# A minibinder along the strand of a Pseudomonas conjugal transfer protein

We begin with a 70-residue minibinder, modelled with its first strand lying alongside a strand of its target, a conjugal transfer protein from Pseudomonas. The structures here were all predicted, and each verdict on binding was computed from them rather than measured.

The target: MLISALAQAETWVITDRAHPVTTPAGTRTILLDEQQRLEQQLSHELPSDPSQAASTIQSYLTTPAGKQLQNDLAKAQQGVTDAWSLGVTKIPAVVVDRRYVVYGEQDVSKALGLIERARSLPR

The starting design: MEEILKKIYEIAEKYGVKNLVVLYNKEDDPIINVFFINDGELLGRIAIPVFSEEEGEKLLKEMEKVLKNR

The two are predicted to dock like this:
């Protein structure tokens, strides 16, 4: 059984960890709470003293792990920016080709079916 | 525009609409299409003009009547 048209669609899921979505391979997932999670994770490993915490962060950011964190934060911020550019105001959201948005569905395959039905209506 | 979409979400929740499908006009169409769907059944469609909140609210009230009478 071949479903080649669905395999070529660009599909994003915009959500957070409280709203898990069933996603097939090749789906980009944007987690809106990822930046906060990364910042909280770092914060929990810091000394209580504010000056020691600042020094620890400065030193950490020069390490490979610190550089990875900076990359992860940049990706998380880009995800938020991408979601906002699409006008996404509710999660979970399934976005296809940056043009079709389905709200209220936690299964990407079902969301694709809803989009196909809607596309056939407007002609 | 964001305010109209928020009202759409509120109406959908009020009348137990499970899914919304939104077609964003990324090209020459100044209209956003919103489909209200339950269990695969199209309950209704509204075409919201980007330039008029008043017309959008009027269309929302008509859609609310459709959803209420189901």
């Amino acid at each position: 059984m071949l479903i080649s048209a669905l395999a070529q669609a660009e599909t994003w899921v915009i959500t957070d960890r409280a709203h898990p979505v069933t996603t097939p391979a090749g789906t980009r997932t944007i987690l809106l709470d990822e930046q906060q999670r990364l910042e909280q994770q770092l914060s929990h490993e810091l000394p209580s003293d504010p000056s020691q915490a600042a020094s620890t962060i400065q030193s950490y950011l020069t390490t490979p792990a610190g550089k990875q964190l900076q990359n992860d934060l940049a990706k998380a911020q880009q995800g938020v920016t991408d979601a906002w550019s699409l006008g996404v105001t509710k999660i979970p959201a399934v976005v296809v080709d940056r043009r079709y948005v389905v709200y209220g569905e936690q299964d990407v395959s079902k969301a694709l079916g809803l989009i196909e039905r809607a596309r056939s209506l407007p002609r | 525009m964001e305010e109209i979409l928020k009202k759409i979400y509120e109406i959908a929740e009020k009348y137990g609409v499970k899914n919304l499908v939104v077609l964003y006009n990324k090209e020459d169409d100044p209209i956003i299409n919103v489909f209200f769907i339950n269990d695969g059944e199209l309950l209704g469609r509204i075409a919201i003009p980007v330039f008029s909140e008043e017309e959008g609210e009027k269309l929302l009230k008509e859609m609310e009547k459709v959803l209420k009478n189901r």

The binder's Leu20, Val22 and Tyr24 paired, backbone to backbone, with the target's Tyr103, Val101 and Arg99. On one side of this shared sheet, Tyr9 reached from the binder's first helix to the target's Lys90 and Tyr103. On the other, the binder's Val21, Phe35 and Ile37 met the target helix carrying Leu114 and Ala118. As we go, remember that every residue I mention with a number above 70 is the target's, and the rest are the binder's.

## 1. Y9F

Provided Y9F was present, the binder's predicted hold on the target tightened greatly. Phenylalanine rested against the target's Lys90 and Tyr103, as tyrosine had, and Leu23 picked up a contact with Arg99. The rings differ only by a hydroxyl, so perhaps that polar group was costly to bury. This mutation was carried forward.

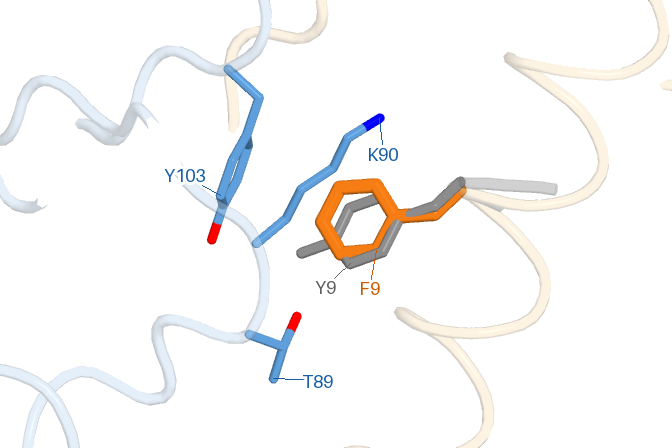
Y9F, with the old side chain in gray, the new one in orange, and the target's Thr89, Lys90 and Tyr103 in blue. These views use one predicted model apiece and draw its polar contacts as dashes; a bond that most other predictions lack is treated as absent in the text.

## 2. L20V

When L20V went in, the best design so far remained the better predicted binder. Valine preserved the strand's backbone hydrogen bond to the target's Tyr103 but lost leucine's packing against it, probably for lack of reach. Next door, Val21 slipped away from Leu114 and Ala118.

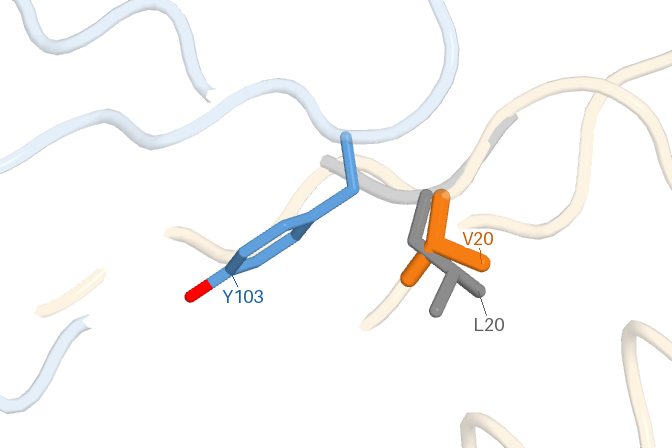
L20V beside the target's Tyr103.

## 3. L20F

L20F, applied to this binder, yielded a far looser predicted grip. Leucine had both paired with and leaned on the target's Tyr103, but with phenylalanine the binder could not be placed reliably. A rigid ring may be too bulky here, though we have no dependable structure to check.

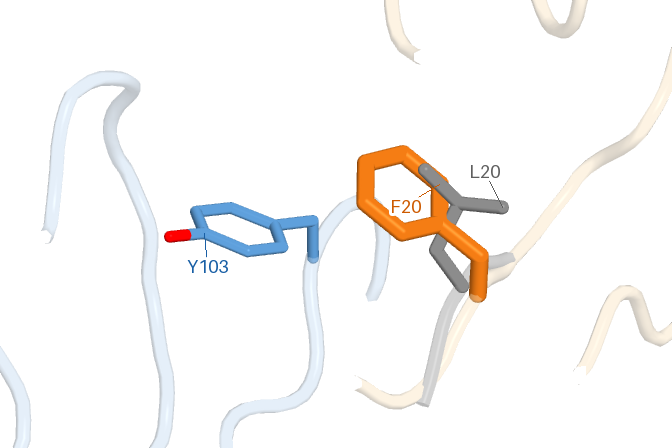
L20F with the target's Tyr103.

## 4. R45L

Against the target, the R45L form was predicted to perform far worse than the best design so far. Arg45, on the binder's third strand, had hydrogen-bonded to the backbone of Arg123, the target's last residue. Leucine could only lie against it, and Tyr24 also lost its packing with Arg99. The target's tail appears to want a hydrogen-bond donor here.

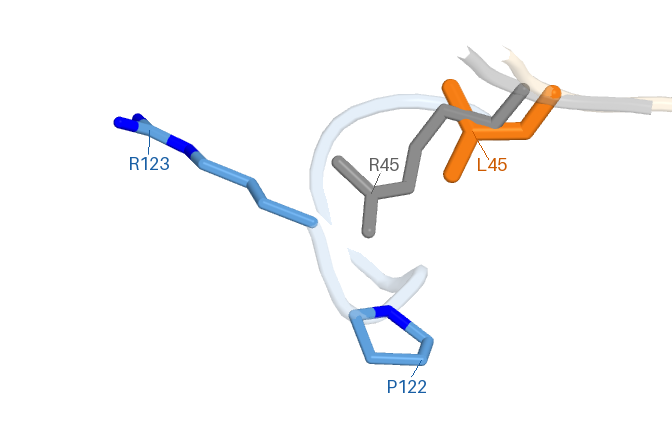
R45L near the target's Pro122 and Arg123.

## 5. F35Y

With F35Y present, the modelled hold stayed about the same. Either ring, projecting from the second strand, covered the target's Ala118 and Leu121. The added hydroxyl seems to have found room but no partner, and Phe35 stayed.

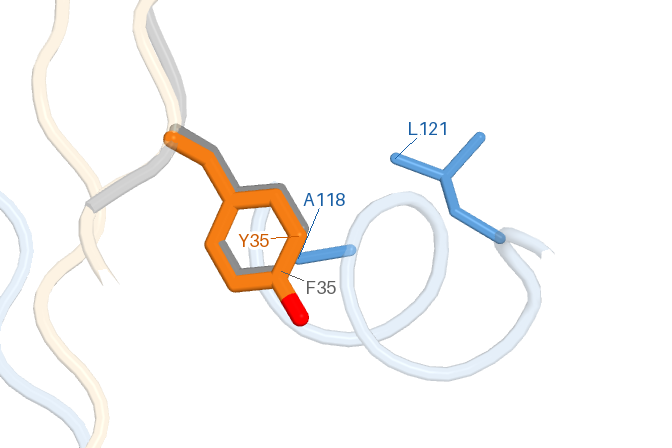
F35Y alongside the target's Ala118 and Leu121.

## 6. F9K

Once F9K was made, the best design so far was the better predicted binder by a wide margin. Phenylalanine had lain against the target's Lys90 and Tyr103, whereas lysine left the whole arrangement uncertain. Losing the ring while bringing an amine near Lys90 might be responsible, but that is conjecture.

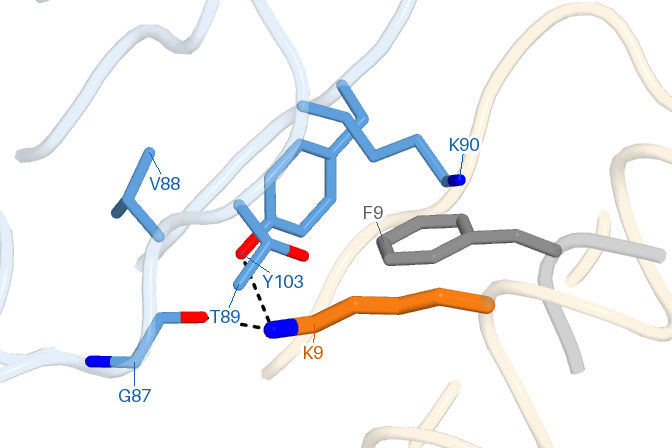
F9K with the target's Gly87, Val88, Thr89, Lys90 and Tyr103.

## 7. N25D

Applying N25D yielded a binder predicted to be tighter. Asn25, on the first strand, had no consistent partner, while aspartate formed salt bridges with the target's Arg99 and Arg123. A negative charge between these positive side chains is a natural explanation for the gain. Asp25 joined Phe9 in the best design so far.

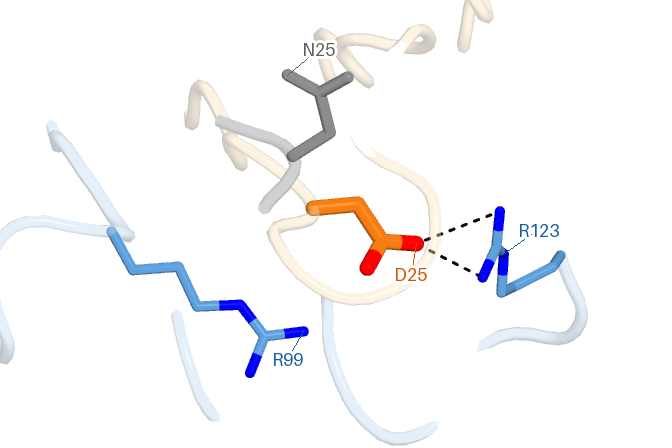
N25D with the target's Arg99 and Arg123.

## 8. V22Y

The V22Y form was computed to bind worse than the best design so far. Like valine, tyrosine paired with the target's Val101 backbone and touched Tyr103. The contacts leave the loss unexplained, although a large ring might fit less comfortably.

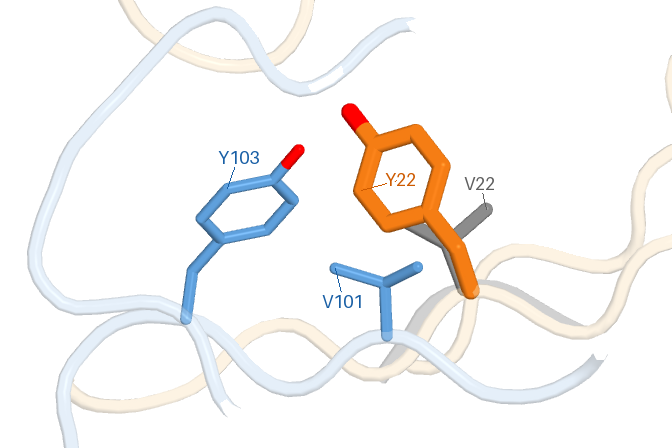
V22Y beside the target's Val101 and Tyr103.

## 9. N19D

With N19D in place, the predicted hold loosened sharply. Asn19, on the first strand, had hydrogen-bonded to the backbone of the target's Tyr103 and Gly104 while resting on Leu114. Aspartate gave no trustworthy placement of the binder. It has nearly the same shape, but is charged and lacks the amide's ability to donate hydrogen bonds, which probably mattered here.

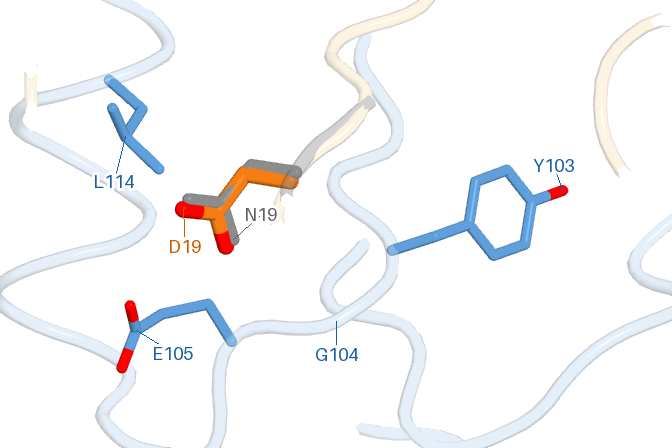
N19D among the target's Tyr103, Gly104, Glu105 and Leu114.

## 10. V22L

When V22L went ahead, the best design so far was roughly matched in predicted binding. Leucine kept the backbone bond to the target's Val101 and the packing against Tyr103. There was apparently room for a slightly larger aliphatic group, but no reward, so Val22 remained.

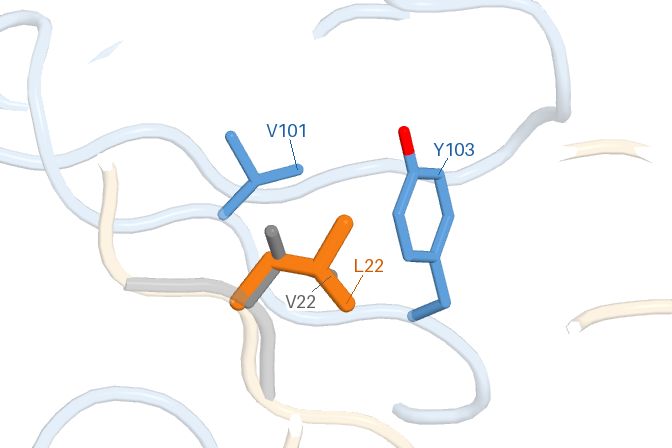
V22L with the target's Val101 and Tyr103.

## 11. E2I+L23R

E2I+L23R, applied together, yielded a tighter predicted binder. In the first helix, Glu2 had made no lasting contact, and isoleucine only grazed the target's Gly87 and Thr89. On the first strand, Arg23 kept leucine's contact with Tyr100 and added hydrogen bonds to the backbone of Ala118, Leu121 and Pro122, despite lying near the like-charged Arg99.

The binder's Glu27 and Asp29 also engaged Arg123, while some packing elsewhere fell away. It is tempting to credit Arg23 with securing the target's tail, but this variant cannot separate the mutations. Both were carried forward.

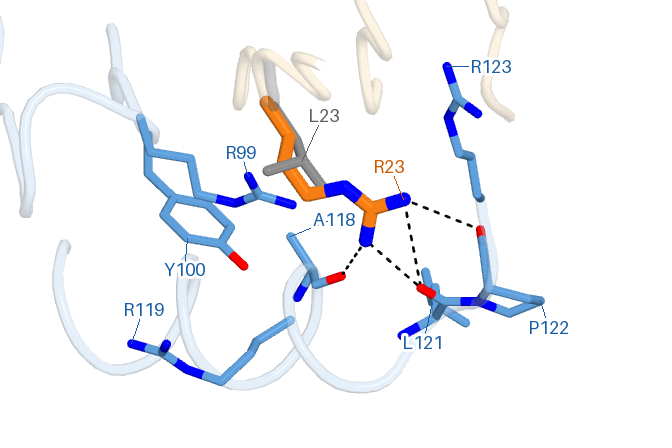
L23R amid the target's Arg99, Tyr100, Ala118, Leu121, Pro122 and Arg123.

## 12. V21A+L42K

Against the target, the V21A+L42K form was expected to fare far worse than the best design so far. Val21 had nestled against the target's Val102 and Leu114, whereas alanine merely brushed the surface. On the third strand, Lys42 made fuller contact with Leu121 than leucine had. Meanwhile, Asn19 lost its hydrogen bond to Tyr103, and Leu20 its packing there. I suspect a hollow left by alanine, though the lysine may share the blame.

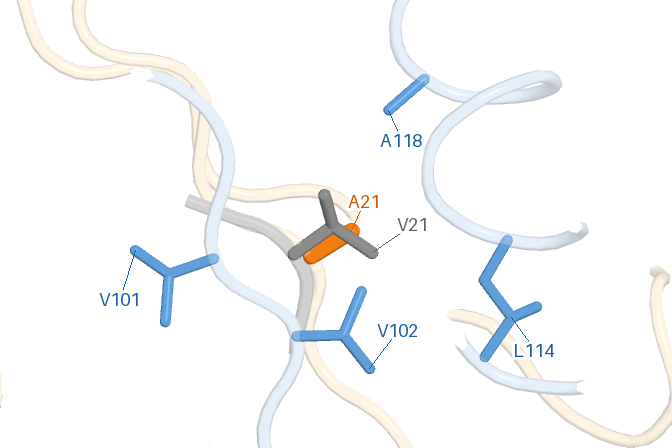
V21A with the target's Val101, Val102, Leu114 and Ala118.

## 13. L20I

With L20I present, the computed hold was essentially unchanged. Isoleucine retained both the backbone bond and the packing with the target's Tyr103, although Val21 lost touch with Leu114. Isoleucine branches like valine but is as large as leucine, which suggests that valine's problem was size. Leu20 was retained.

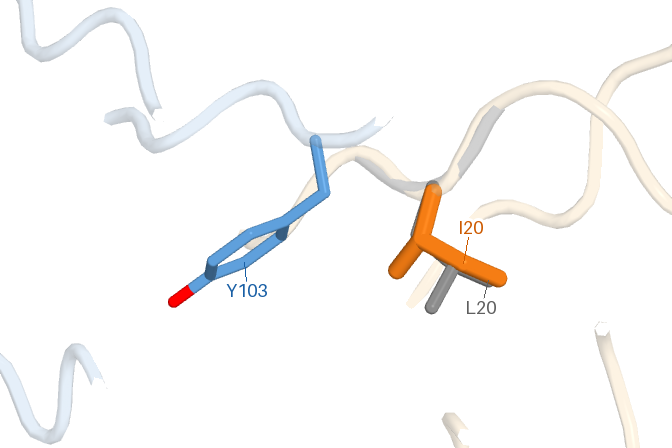
L20I next to the target's Tyr103.

## 14. L5N

When L5N went in, the result was predicted to match the best design so far. Leu5, in the first helix, had only skimmed the target's Gly87, and asparagine hydrogen-bonded to that residue's backbone. Arg45, however, lost its bond to Arg123. The changes may have offset each other, and the mutation was not kept.

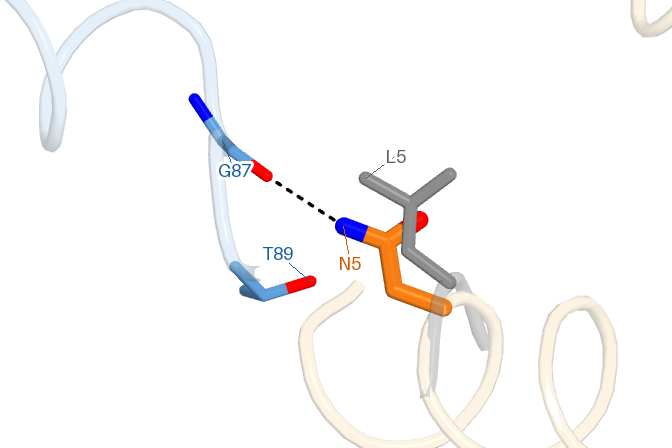
L5N near the target's Gly87 and Thr89.

## 15. Y24G

Y24G yielded a looser binder in the predictions. Glycine still paired with the target's Arg99 through its backbone, but tyrosine's packing there and its hydrogen bond to the Leu86 backbone were gone. Some contacts with the target's tail went too. Glycine's flexibility may also have unsettled the strand.

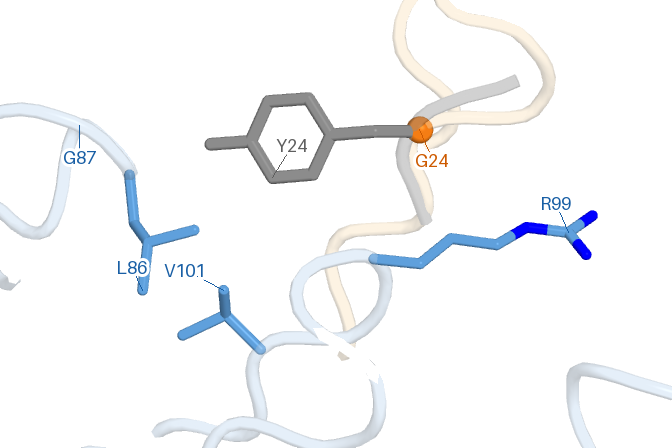
Y24G with the target's Leu86, Gly87, Arg99 and Val101.

## 16. L20R+E41D

The L20R+E41D form fell below the best design so far in modelled binding. Arg20 kept leucine's contacts with the target's Tyr103, and residue 41, on the third strand, stayed at the fringe of Arg117. But look at the neighbors: Asn19 lost its bond to Tyr103, and Val21 its contact with Leu114. Arginine may have disturbed this stretch, though its effect was not isolated.

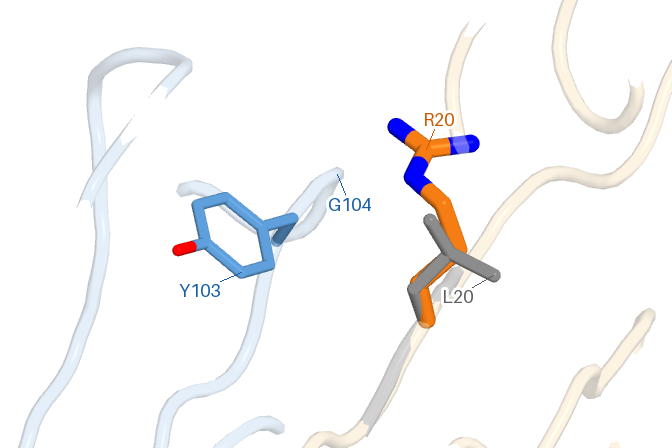
L20R beside the target's Tyr103 and Gly104.

## 17. V22E+D25Q

With V22E+D25Q in place, the predicted hold loosened. Glu22 kept valine's contacts but put a charge against the target's Tyr103. Gln25 hydrogen-bonded to Arg123 but gave up the salt bridge with Arg99, and Tyr24 lost its bond to Leu86. Either partly burying a new charge or removing a paired one could account for the decline.

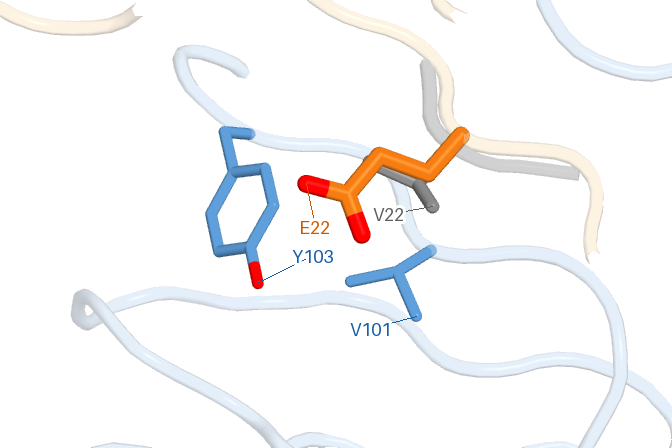
V22E alongside the target's Val101 and Tyr103.

## 18. F9R

When F9R went ahead, the best design so far was about equalled in predicted binding. Arginine lost the ring's contact with the target's Tyr103 but stayed against Lys90, which gained a salt bridge to the binder's Glu13. So positive charge alone is unlikely to explain the lysine result. Arginine's flat end may stand in better for a ring, although the surrounding design had also changed by now. Phe9 stayed.

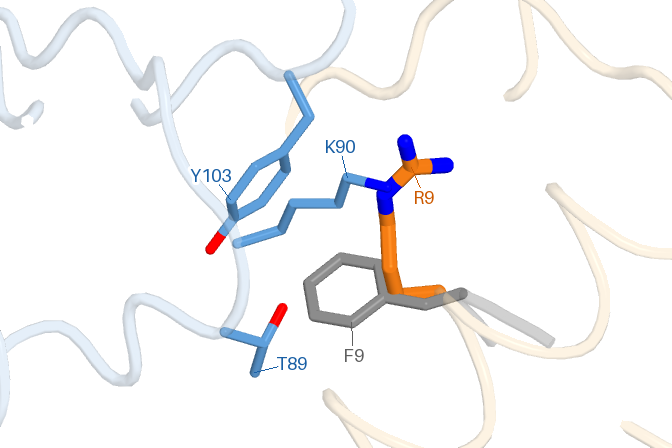
F9R with the target's Thr89, Lys90 and Tyr103.

## 19. R23I+E41N

R23I+E41N yielded a binder computed to be on a par with the best design so far, and neither mutation was kept. Ile23 still lay against the target's Tyr100 but lacked arginine's hydrogen bonds, and Asp25 lost its salt bridge to Arg99. Asn41, like glutamate, hardly reached Arg117. New packing, including Val21 on Ala118 and Leu42 on Leu121, may have compensated, so those polar contacts appear replaceable.

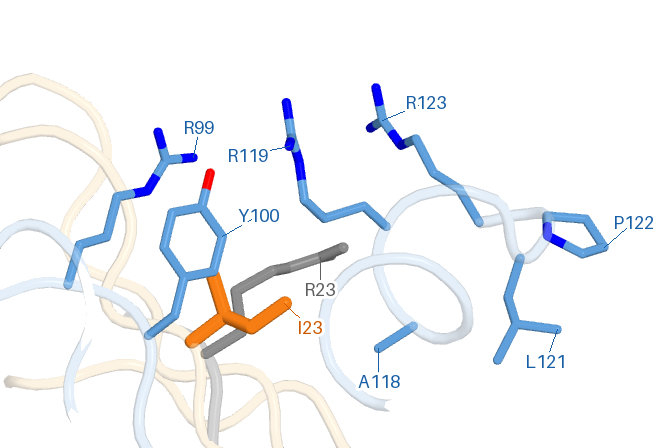
R23I amid the target's Arg99, Tyr100, Ala118, Leu121, Pro122 and Arg123.

## What this target wants

The best design overall was variant 11, carrying E2I+Y9F+L23R+N25D. Its interface was modelled with confidence, and it was predicted to bind far better than the start.

Its sequence: MIEILKKIFEIAEKYGVKNLVVRYDKEDDPIINVFFINDGELLGRIAIPVFSEEEGEKLLKEMEKVLKNR

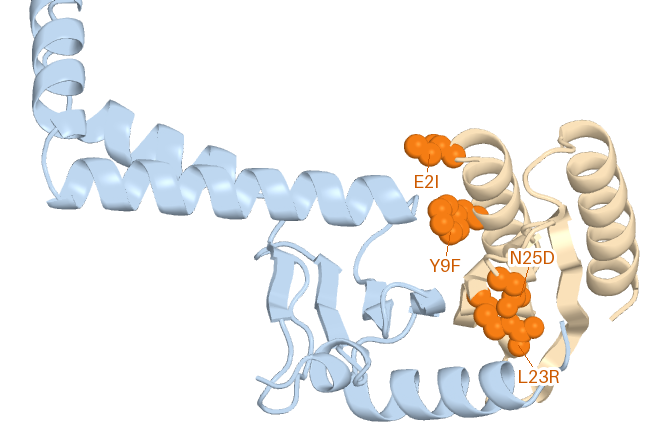
The whole final complex, with the target in pale blue, the binder in pale orange, and side chains that differ from the start as orange spheres.

So what should you take away? The predictions favored a binder strand, residues 19 to 25, paired along the target's Arg99 to Tyr103. They preferred asparagine at 19, leucine or isoleucine at 20, valine at 21, valine or leucine at 22, and tyrosine at 24. Beside that strand, phenylalanine suited position 9, with arginine a match in a later design, and either phenylalanine or tyrosine served at 35.

Toward the target's arginines and tail, they favored aspartate at 25 and a hydrogen-bonding arginine at 45. Arg23 came with a gain when paired with Ile2, but did not appear essential.

For predicted binding, the things to avoid were tyrosine or lysine at 9, aspartate at 19, valine at 20, aromatic rings at 20 or 22, glycine at 24 and leucine at 45. Shrinking residue 21 or putting a charge at 20 or 22 also looked unfavorable, though that evidence came only from paired mutations.